Target, RNA-binding protein 26 (isoform 6, possibly a single domain of it): MVSKMIIENFEALKSWLSKTLEPICDADPSALAKYVLALVKKDKSEKELKALCIDQLDVFLQKETQIFVEKLFDAVNTKSYLPPPEQPSSGSLKVEFFPHQEKDIKKEEVTICVNTLQVI

Starting nanobody (VHH): QVQLQESGGGLVQAGGSLRLTCALSERIFRRNPTGWFRQPPGKEREFVASLSPSGDSAHYTDSVKGRFTISRDNAENTLYLQMNSLKTEDTAVYYCAAGPLEISDDPSDYAYWGQGTQVTVSS

This is the structural model for those sequences.
């Protein structure tokens, strides 16, 4: 069942985008992250959005474009742009279920998008 | 790698004129809207003017309308800001910027920035 992409937490995705873009572009990562977010919000199929992103981001990412776009769509579809769930009471942050264990990850905001609307 | 570079700033008397120039790489210039922002002493960066990639659509902040003109030379990949009838409140560091999709007066929409050129208007 293929459907439109769903992004459950735009701030988490924006943060992930900023971090991911910073080493591969000469542009301001926050501004470019905002732009990428605007592209993926368009009302188009996942295939159309991927093609749009490759076309529009080429001017910014050049040879890195295709690798980044694949990474982006994988991150959205697997929800890997989200930090791990937080524990409620102790004020202490839990590390991710993945082997990602860094103190500053507790500051990543979290929502997950997986689109499930359109059926194949 | 120099993507945007401003020049033409300096000291000028009130009522005078300056022309700022921004050289952009063709890669950025061809497809992106461009603009000028300024940062007055002790203040945040503020919008001055923006120009569509075609050069057909320009927007200005109210305080500079009729005094400043933004333009571009596509053959030279150059953005200009002609500043006439300068006032002391125009004193600022002026930045050129280029952004991804659409003309905007929001600095957070612009992906590329120059290092700035100082404009000082003396009374």
């Amino acid at each position: 069942m293929v459907s439109k992409m769903i992004i459950e937490n735009f701030e988490a995705l924006k943060s992930w985008l900023s971090k991911t873009l910073e080493p591969i572009c000469d542009a301001d990562p926050s501004a470019l992250a905002k732009y990428v977010l605007a592209l993926v919000k368009k009302d188009k199929s996942e295939k159309e959005l991927k093609a749009l992103c490759i076309d529009q981001l080429d001017v910014f990412l050049q040879k890195e474009t295709q690798i980044f776009v694949e990474k982006l769509f994988d991150a959205v579809n697997t929800k890997s742009y989200l930090p791990p769930p937080e524990q409620p009471s102790s004020g202490s942050l839990k590390v991710e279920f993945f082997p990602h264990q860094e103190k500053d990850i507790k500051k990543e905001e979290v929502t997950i998008c997986v689109n499930t609307l359109q059926v194949i | 790698q120099v993507q945007l570079q401003e020049s033409g700033g300096g000291l000028v008397q009130a009522g005078g004129s300056l022309r700022l120039t921004c050289a952009l790489s063709e890669r950025i210039f061809r497809r992106n809207p461009t603009g000028w922002f300024r940062q007055p002493p002790g203040k945040e960066r503020e919008f001055v003017a923006s120009l569509s990639p075609s050069g057909d659509s320009a927007h200005y902040t109210d305080s500079v309308k009729g005094r400043f003109t933004i333009s571009r030379d596509n053959a030279e990949n150059t953005l200009y800001l002609q500043m006439n009838s300068l006032k002391t409140e125009d004193t600022a560091v002026y930045y050129c910027a280029a952004g991804p999709l659409e003309i905007s007066d929001d600095p957070s929409d612009y992906a590329y920035w120059g290092q700035g050129t100082q404009v000082t208007v003396s009374s």

The site took in two helical stretches of the target, one bearing A31, K34, Y35, A38 and L39 and the other D55, Q56, D58, V59 and F60, along with loop residues D26, A27, D28 and Q62. Numbering runs sequentially along each chain and follows no antibody scheme. All structures and effects described here were computed from a model of the interface, and none was measured.

In the starting design, the binder's CDR3 made most of the contacts. D106, S108 and D109 gathered around target K34, P100 and L101 lay against target Y35, and A111 and Y112 met the loop from target D26 to D28. Framework Q3 and CDR1 R27 also reached target D26. Each variant was made from the best design up to that point, called the parent, and compared with it.

D106A, in CDR3, underperformed in silico. The aspartate had formed a salt bridge with target K34, and with alanine in its place the model could not position the binder with confidence. A methyl group offers a lysine neither charge nor a hydrogen bond, so the lost pairing was the likely cause, even with binder D109 still present. The starting design remained the parent.

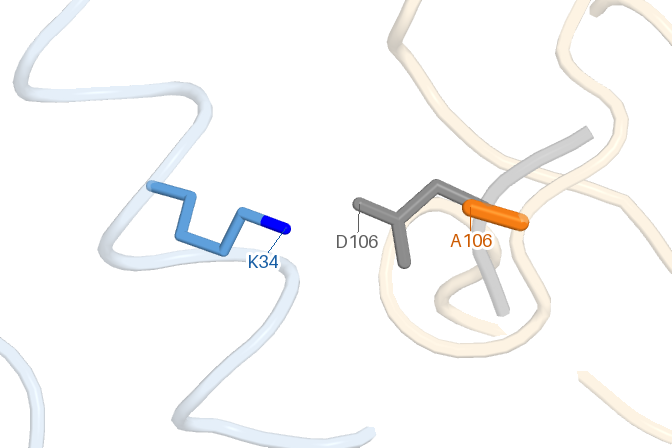
D106A beside target K34, with the old side chain in gray, the new one in orange and the target's residues in blue. These views use one predicted model apiece and draw its polar contacts as dashes; only those that persist from model to model count as bonds in the text.

P100S, also in CDR3, gave a far better predicted binder. The proline had rested against target Y35 and F60, whereas the serine only grazed Y35, so the gain seems to have come from the surroundings. Binder N32 gained a hydrogen bond to target Y35, L101 reached target L39, and the backbone of V2 bonded to target D26, although R27 lost its salt bridge to that aspartate. Proline restricts the backbone, and removing it may have let the loop and its neighbors settle more comfortably. P100S was carried forward.

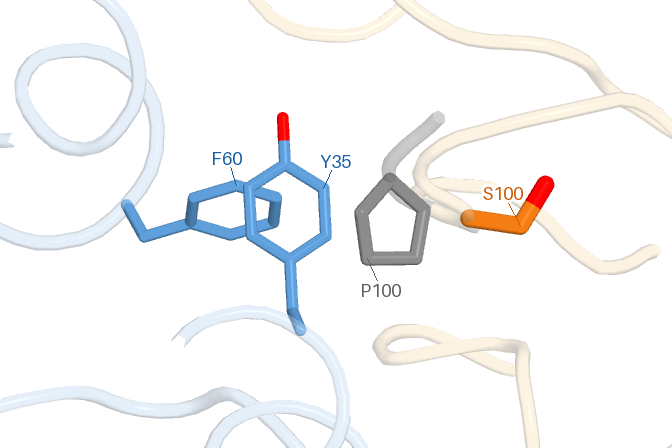
P100S with target Y35 and F60.

I103L was predicted to improve binding. Neither the isoleucine nor the leucine at this CDR3 position kept a steady contact with the target, and the one change at the interface was that binder L101 now also touched target A38. Moving the side chain's branch away from the backbone may have eased the loop's shape, but the contacts say little about the cause. The substitution joined P100S in the parent.

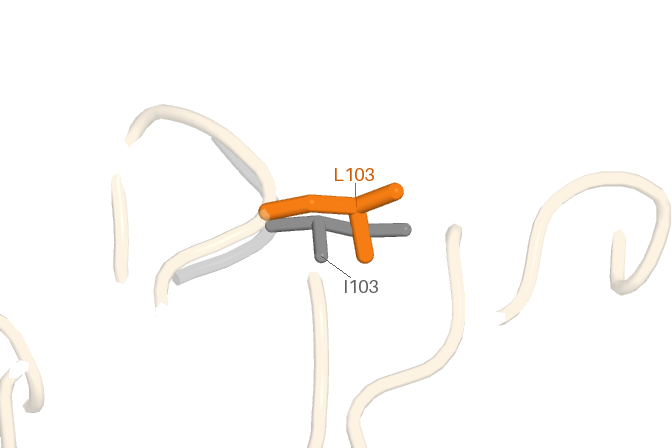
I103L, with no target residue near enough to be drawn.

With G99N, the nanobody was much less likely to bind, by the model. This CDR3 glycine had sat just within reach of target Y35 and F60, and the asparagine variant had no reliable placement on the target. Glycine fits where there is no room for a side chain and adopts backbone angles that other residues resist. Either property could have mattered so close to the aromatic rings, and the glycine was kept.

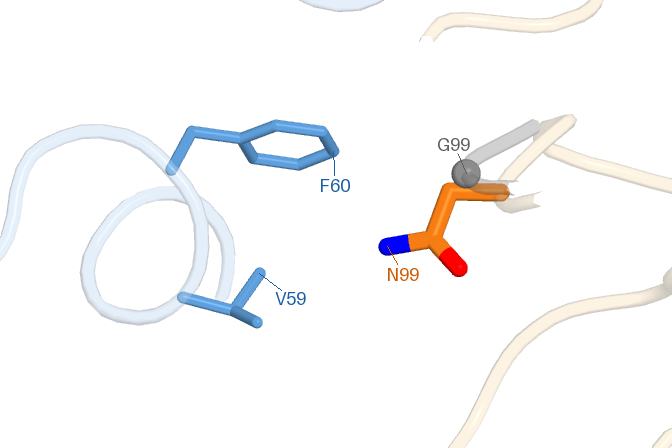
G99N near target V59 and F60.

L101G was predicted to destabilize the complex severely. The CDR3 leucine had covered target Y35, A38 and L39, a nonpolar patch on one helix, while glycine made only a glancing contact with Y35. The hydrogen bond from binder N32 to target Y35 disappeared as well. In this parent, the leucine may have both buried the patch and steadied the neighboring contact with the tyrosine. The parent was unchanged.

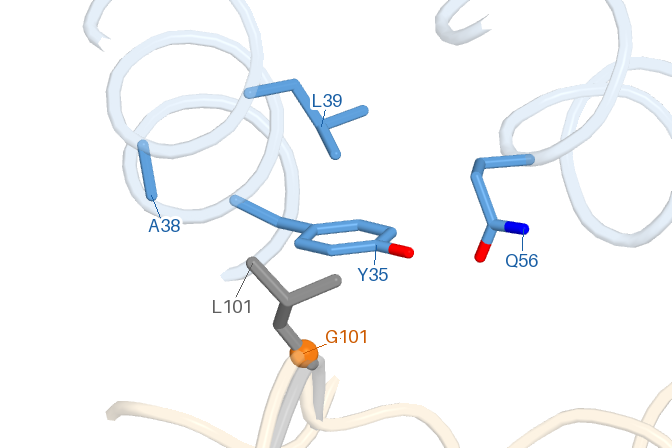
L101G with target Y35, A38, L39 and Q56.

S108Y, further along CDR3, underperformed by a wide margin in silico. Serine had hydrogen bonded to target K34, but the tyrosine only brushed A31 and K34. Elsewhere, binder R27 lost its hydrogen bond to the backbone of target V59, and L101 lost touch with target L39. Tyrosine also has a hydroxyl, but carries it at the end of a long, rigid side chain. It probably could not reach the lysine from the same spot, and its bulk may have shifted the binder. Serine stayed.

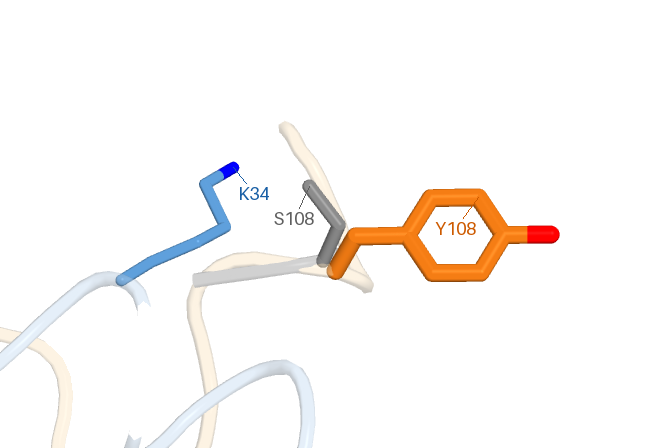
S108Y next to target K34.

S100W produced a far poorer predicted binder. The serine had been in only faint contact with target Y35, yet tryptophan left the model unable to settle on a binding arrangement. Since serine had also outperformed proline here, the position appears to suit a small residue that leaves the backbone free, and an indole ring probably had no room. A weak contact need not mean that there is space to fill. S100 was retained.

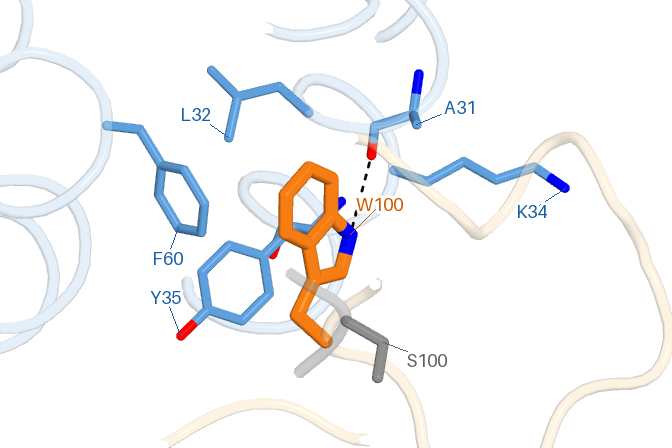
S100W among target residues A31, L32, K34, Y35 and F60.

N32W, in CDR1, was predicted to impair binding greatly. The asparagine's hydrogen bond to target Y35 was given up, and no dependable complex emerged with the tryptophan. The nearby target residues Y35, V59 and F60 offer a largely nonpolar surface, so excess size is a more plausible explanation than unsuitable chemistry. The variant was dropped.

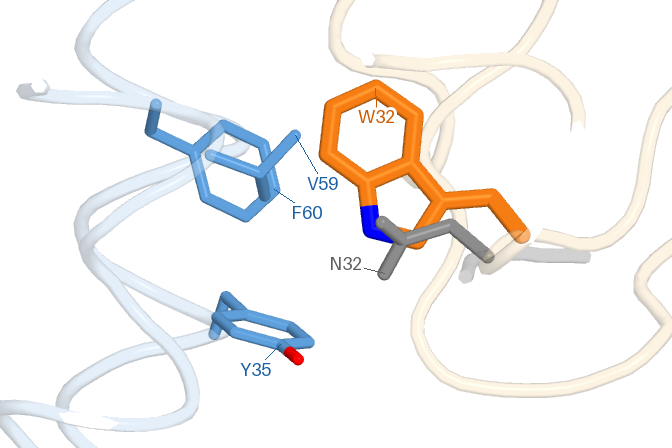
N32W with target Y35, V59 and F60.

N32L outperformed the parent in silico. It too gave up the hydrogen bond to target Y35, but the leucine nestled against target V59 and F60, which binder I28 ceased to touch. At target D26, the hydrogen bond from binder Q3 and the salt bridge from R27 returned, while the backbone bond from V2 was lost. Leucine is close to asparagine in size, so it could plausibly present a nonpolar surface to this patch without the crowding suspected for tryptophan. The new parent carried P100S/I103L/N32L.

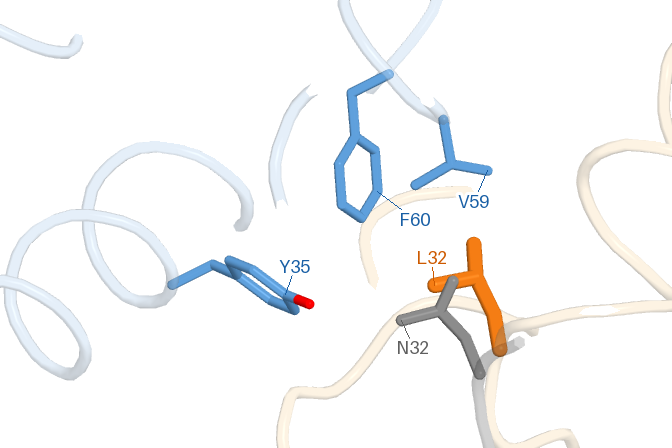
N32L with target Y35, V59 and F60.

L101I left predicted binding essentially unchanged. In this parent the leucine lay against target Y35 and L39, and the isoleucine kept those contacts while adding A38. The two isomers seem to have covered the helix about equally well, and the extra contact brought no evident benefit. Leucine was kept.

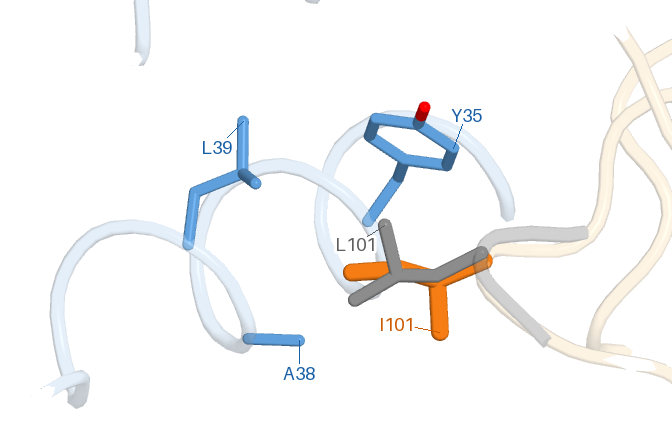
L101I against target Y35, A38 and L39.

L101F performed on a par with the parent in silico. The ring extended the leucine's contacts with target Y35 and L39 to include A38 and K42. That a larger side chain fitted suggests an open part of the interface, where covering more surface did not make a better predicted binder. This substitution was not adopted either.

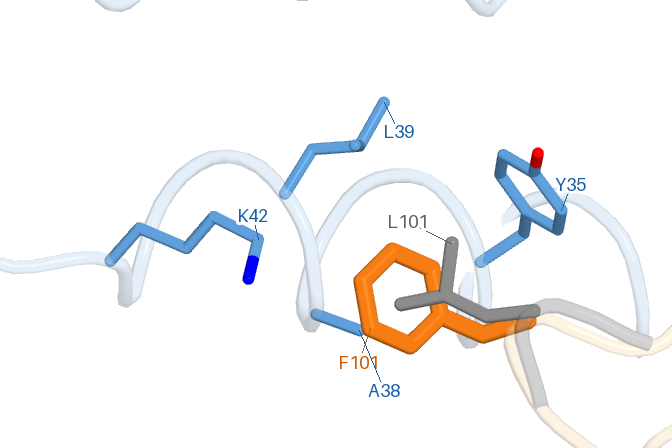
L101F against target Y35, A38, L39 and K42.

A111N, in CDR3, made binding far less likely, by the model. The alanine had formed a backbone-to-backbone hydrogen bond with target D28 and set its methyl group against target F60. With asparagine, the binder's position became uncertain. Asparagine has the same backbone groups, so the trouble presumably lay in forcing a larger, polar side chain into a close approach beside the phenylalanine. Alanine remained.

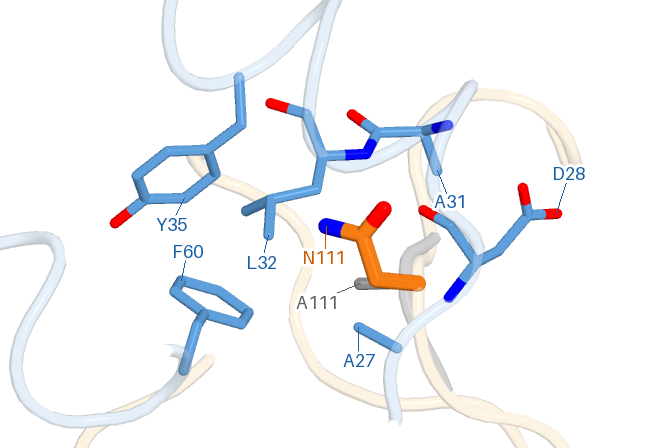
A111N, laid onto the parent's pose, with target A27, D28, A31, L32, Y35 and F60.

D109F was predicted to destabilize the complex strongly. The CDR3 aspartate's salt bridge with target K34 gave way to simple contact between the ring and the lysine, and binder D106 lost its own salt bridge to K34. A phenyl ring can lie along a lysine's carbon chain but cannot balance its charge. Together with D106A, this suggested that the aspartates held the lysine cooperatively. D109 was kept.

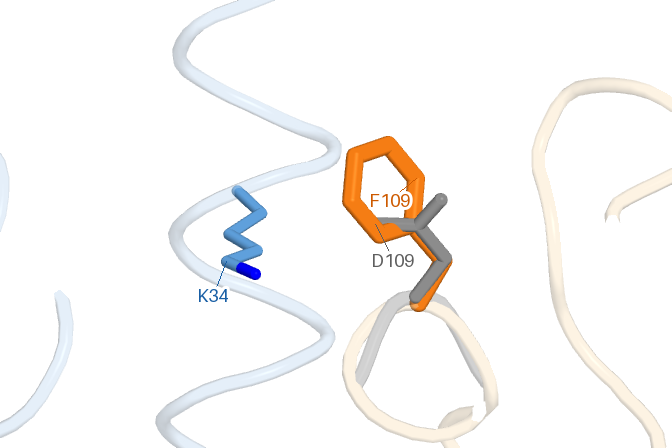
D109F beside target K34.

R31S, in CDR1, was a much poorer predicted binder than the parent. The arginine had touched target V59 and hydrogen bonded to the backbone of target D55, and serine preserved only the V59 contact. The salt bridges from binder R27 to target D26 and from binder D106 to target K34 were also lost. Serine was probably too short to reach D55, and losing that anchor may have loosened the fit across the site. The arginine stayed.

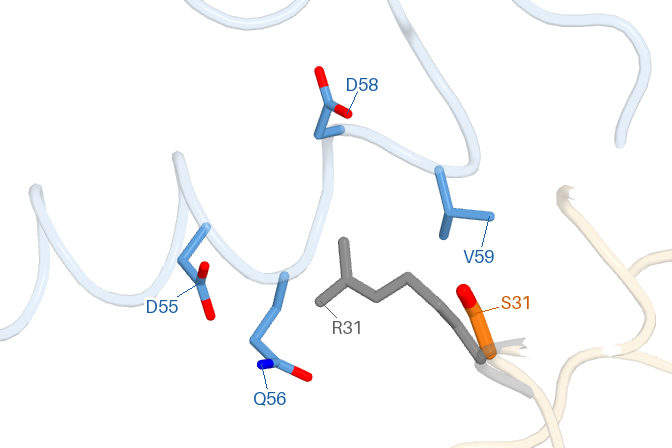
R31S with target D55, Q56, D58 and V59.

R27Y impaired predicted binding markedly. This CDR1 arginine had formed a salt bridge with target D26, hydrogen bonded to the backbone of V59 and leaned against Q62, whereas tyrosine made no lasting contact. Binder Q3 and Y112 both lost their hydrogen bonds to target D26, and a renewed contact between binder I28 and target V59 did not compensate. Arginine's reach and positive charge apparently tied the two parts of the site together in a way that a neutral ring could not. R27 was retained.

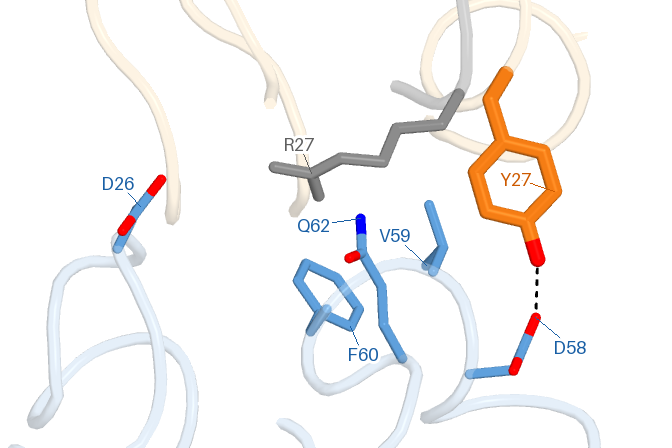
R27Y with target D26, D58, V59, F60 and Q62.

L101G, now made in the parent carrying N32L, was about as likely to bind as that parent, by the model. Glycine again gave up the leucine's hold on target Y35 and L39 and scarcely met Y35, but this time binder S100 came to rest against target Y35 and F60. There was also no N32 hydrogen bond to lose. With binder L32 seated on target V59 and F60, the interface may have depended less on position 101, so the same substitution could be very costly in one parent and neutral in another. The parent was kept.

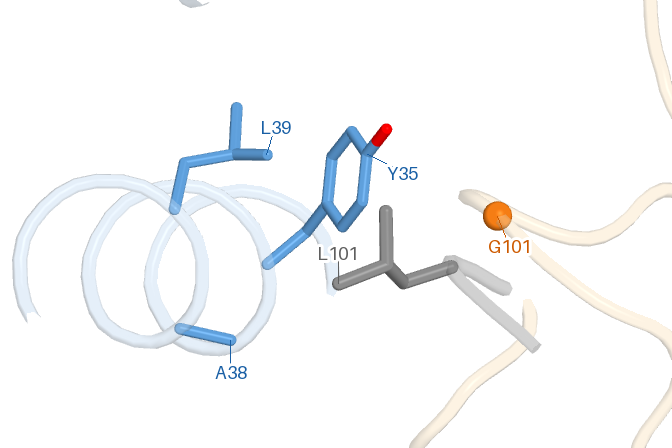
L101G with target Y35, A38 and L39.

The best design overall was N32L/P100S/I103L, a far better predicted binder than the starting nanobody, with a confidently modelled interface.

Final sequence: QVQLQESGGGLVQAGGSLRLTCALSERIFRRLPTGWFRQPPGKEREFVASLSPSGDSAHYTDSVKGRFTISRDNAENTLYLQMNSLKTEDTAVYYCAAGSLELSDDPSDYAYWGQGTQVTVSS

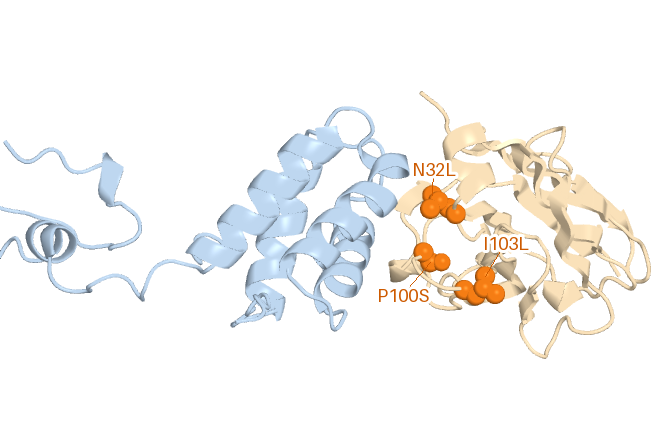
The whole final complex, with the target in pale blue, the binder in pale orange and the side chains that differ from the start as orange spheres.

The predictions favored a binder that met the target's charged and polar groups on either side of a snug nonpolar center. Target K34 was best served by aspartates at binder positions 106 and 109 and a small hydrogen-bonding serine at 108. Arginine was favored at 27, to reach target D26 and the V59 backbone, and at 31, to reach the D55 backbone. Binder Q3 and Y112 also bonded to target D26, though neither was varied.

Around target Y35, V59 and F60, the model preferred a medium-sized nonpolar leucine at binder position 32 and small residues in CDR3: glycine at 99, serine at 100 and alanine at 111. Leucine was favored over isoleucine at 103, without any steady contact of its own. Position 101 accepted leucine, isoleucine, phenylalanine or glycine once binder L32 was present, but glycine fared badly alongside N32. The changes to avoid, by these predictions, were removing the charges at 27, 31, 106 or 109, placing large aromatics at 32, 100 or 108, and enlarging 99 or 111 to asparagine.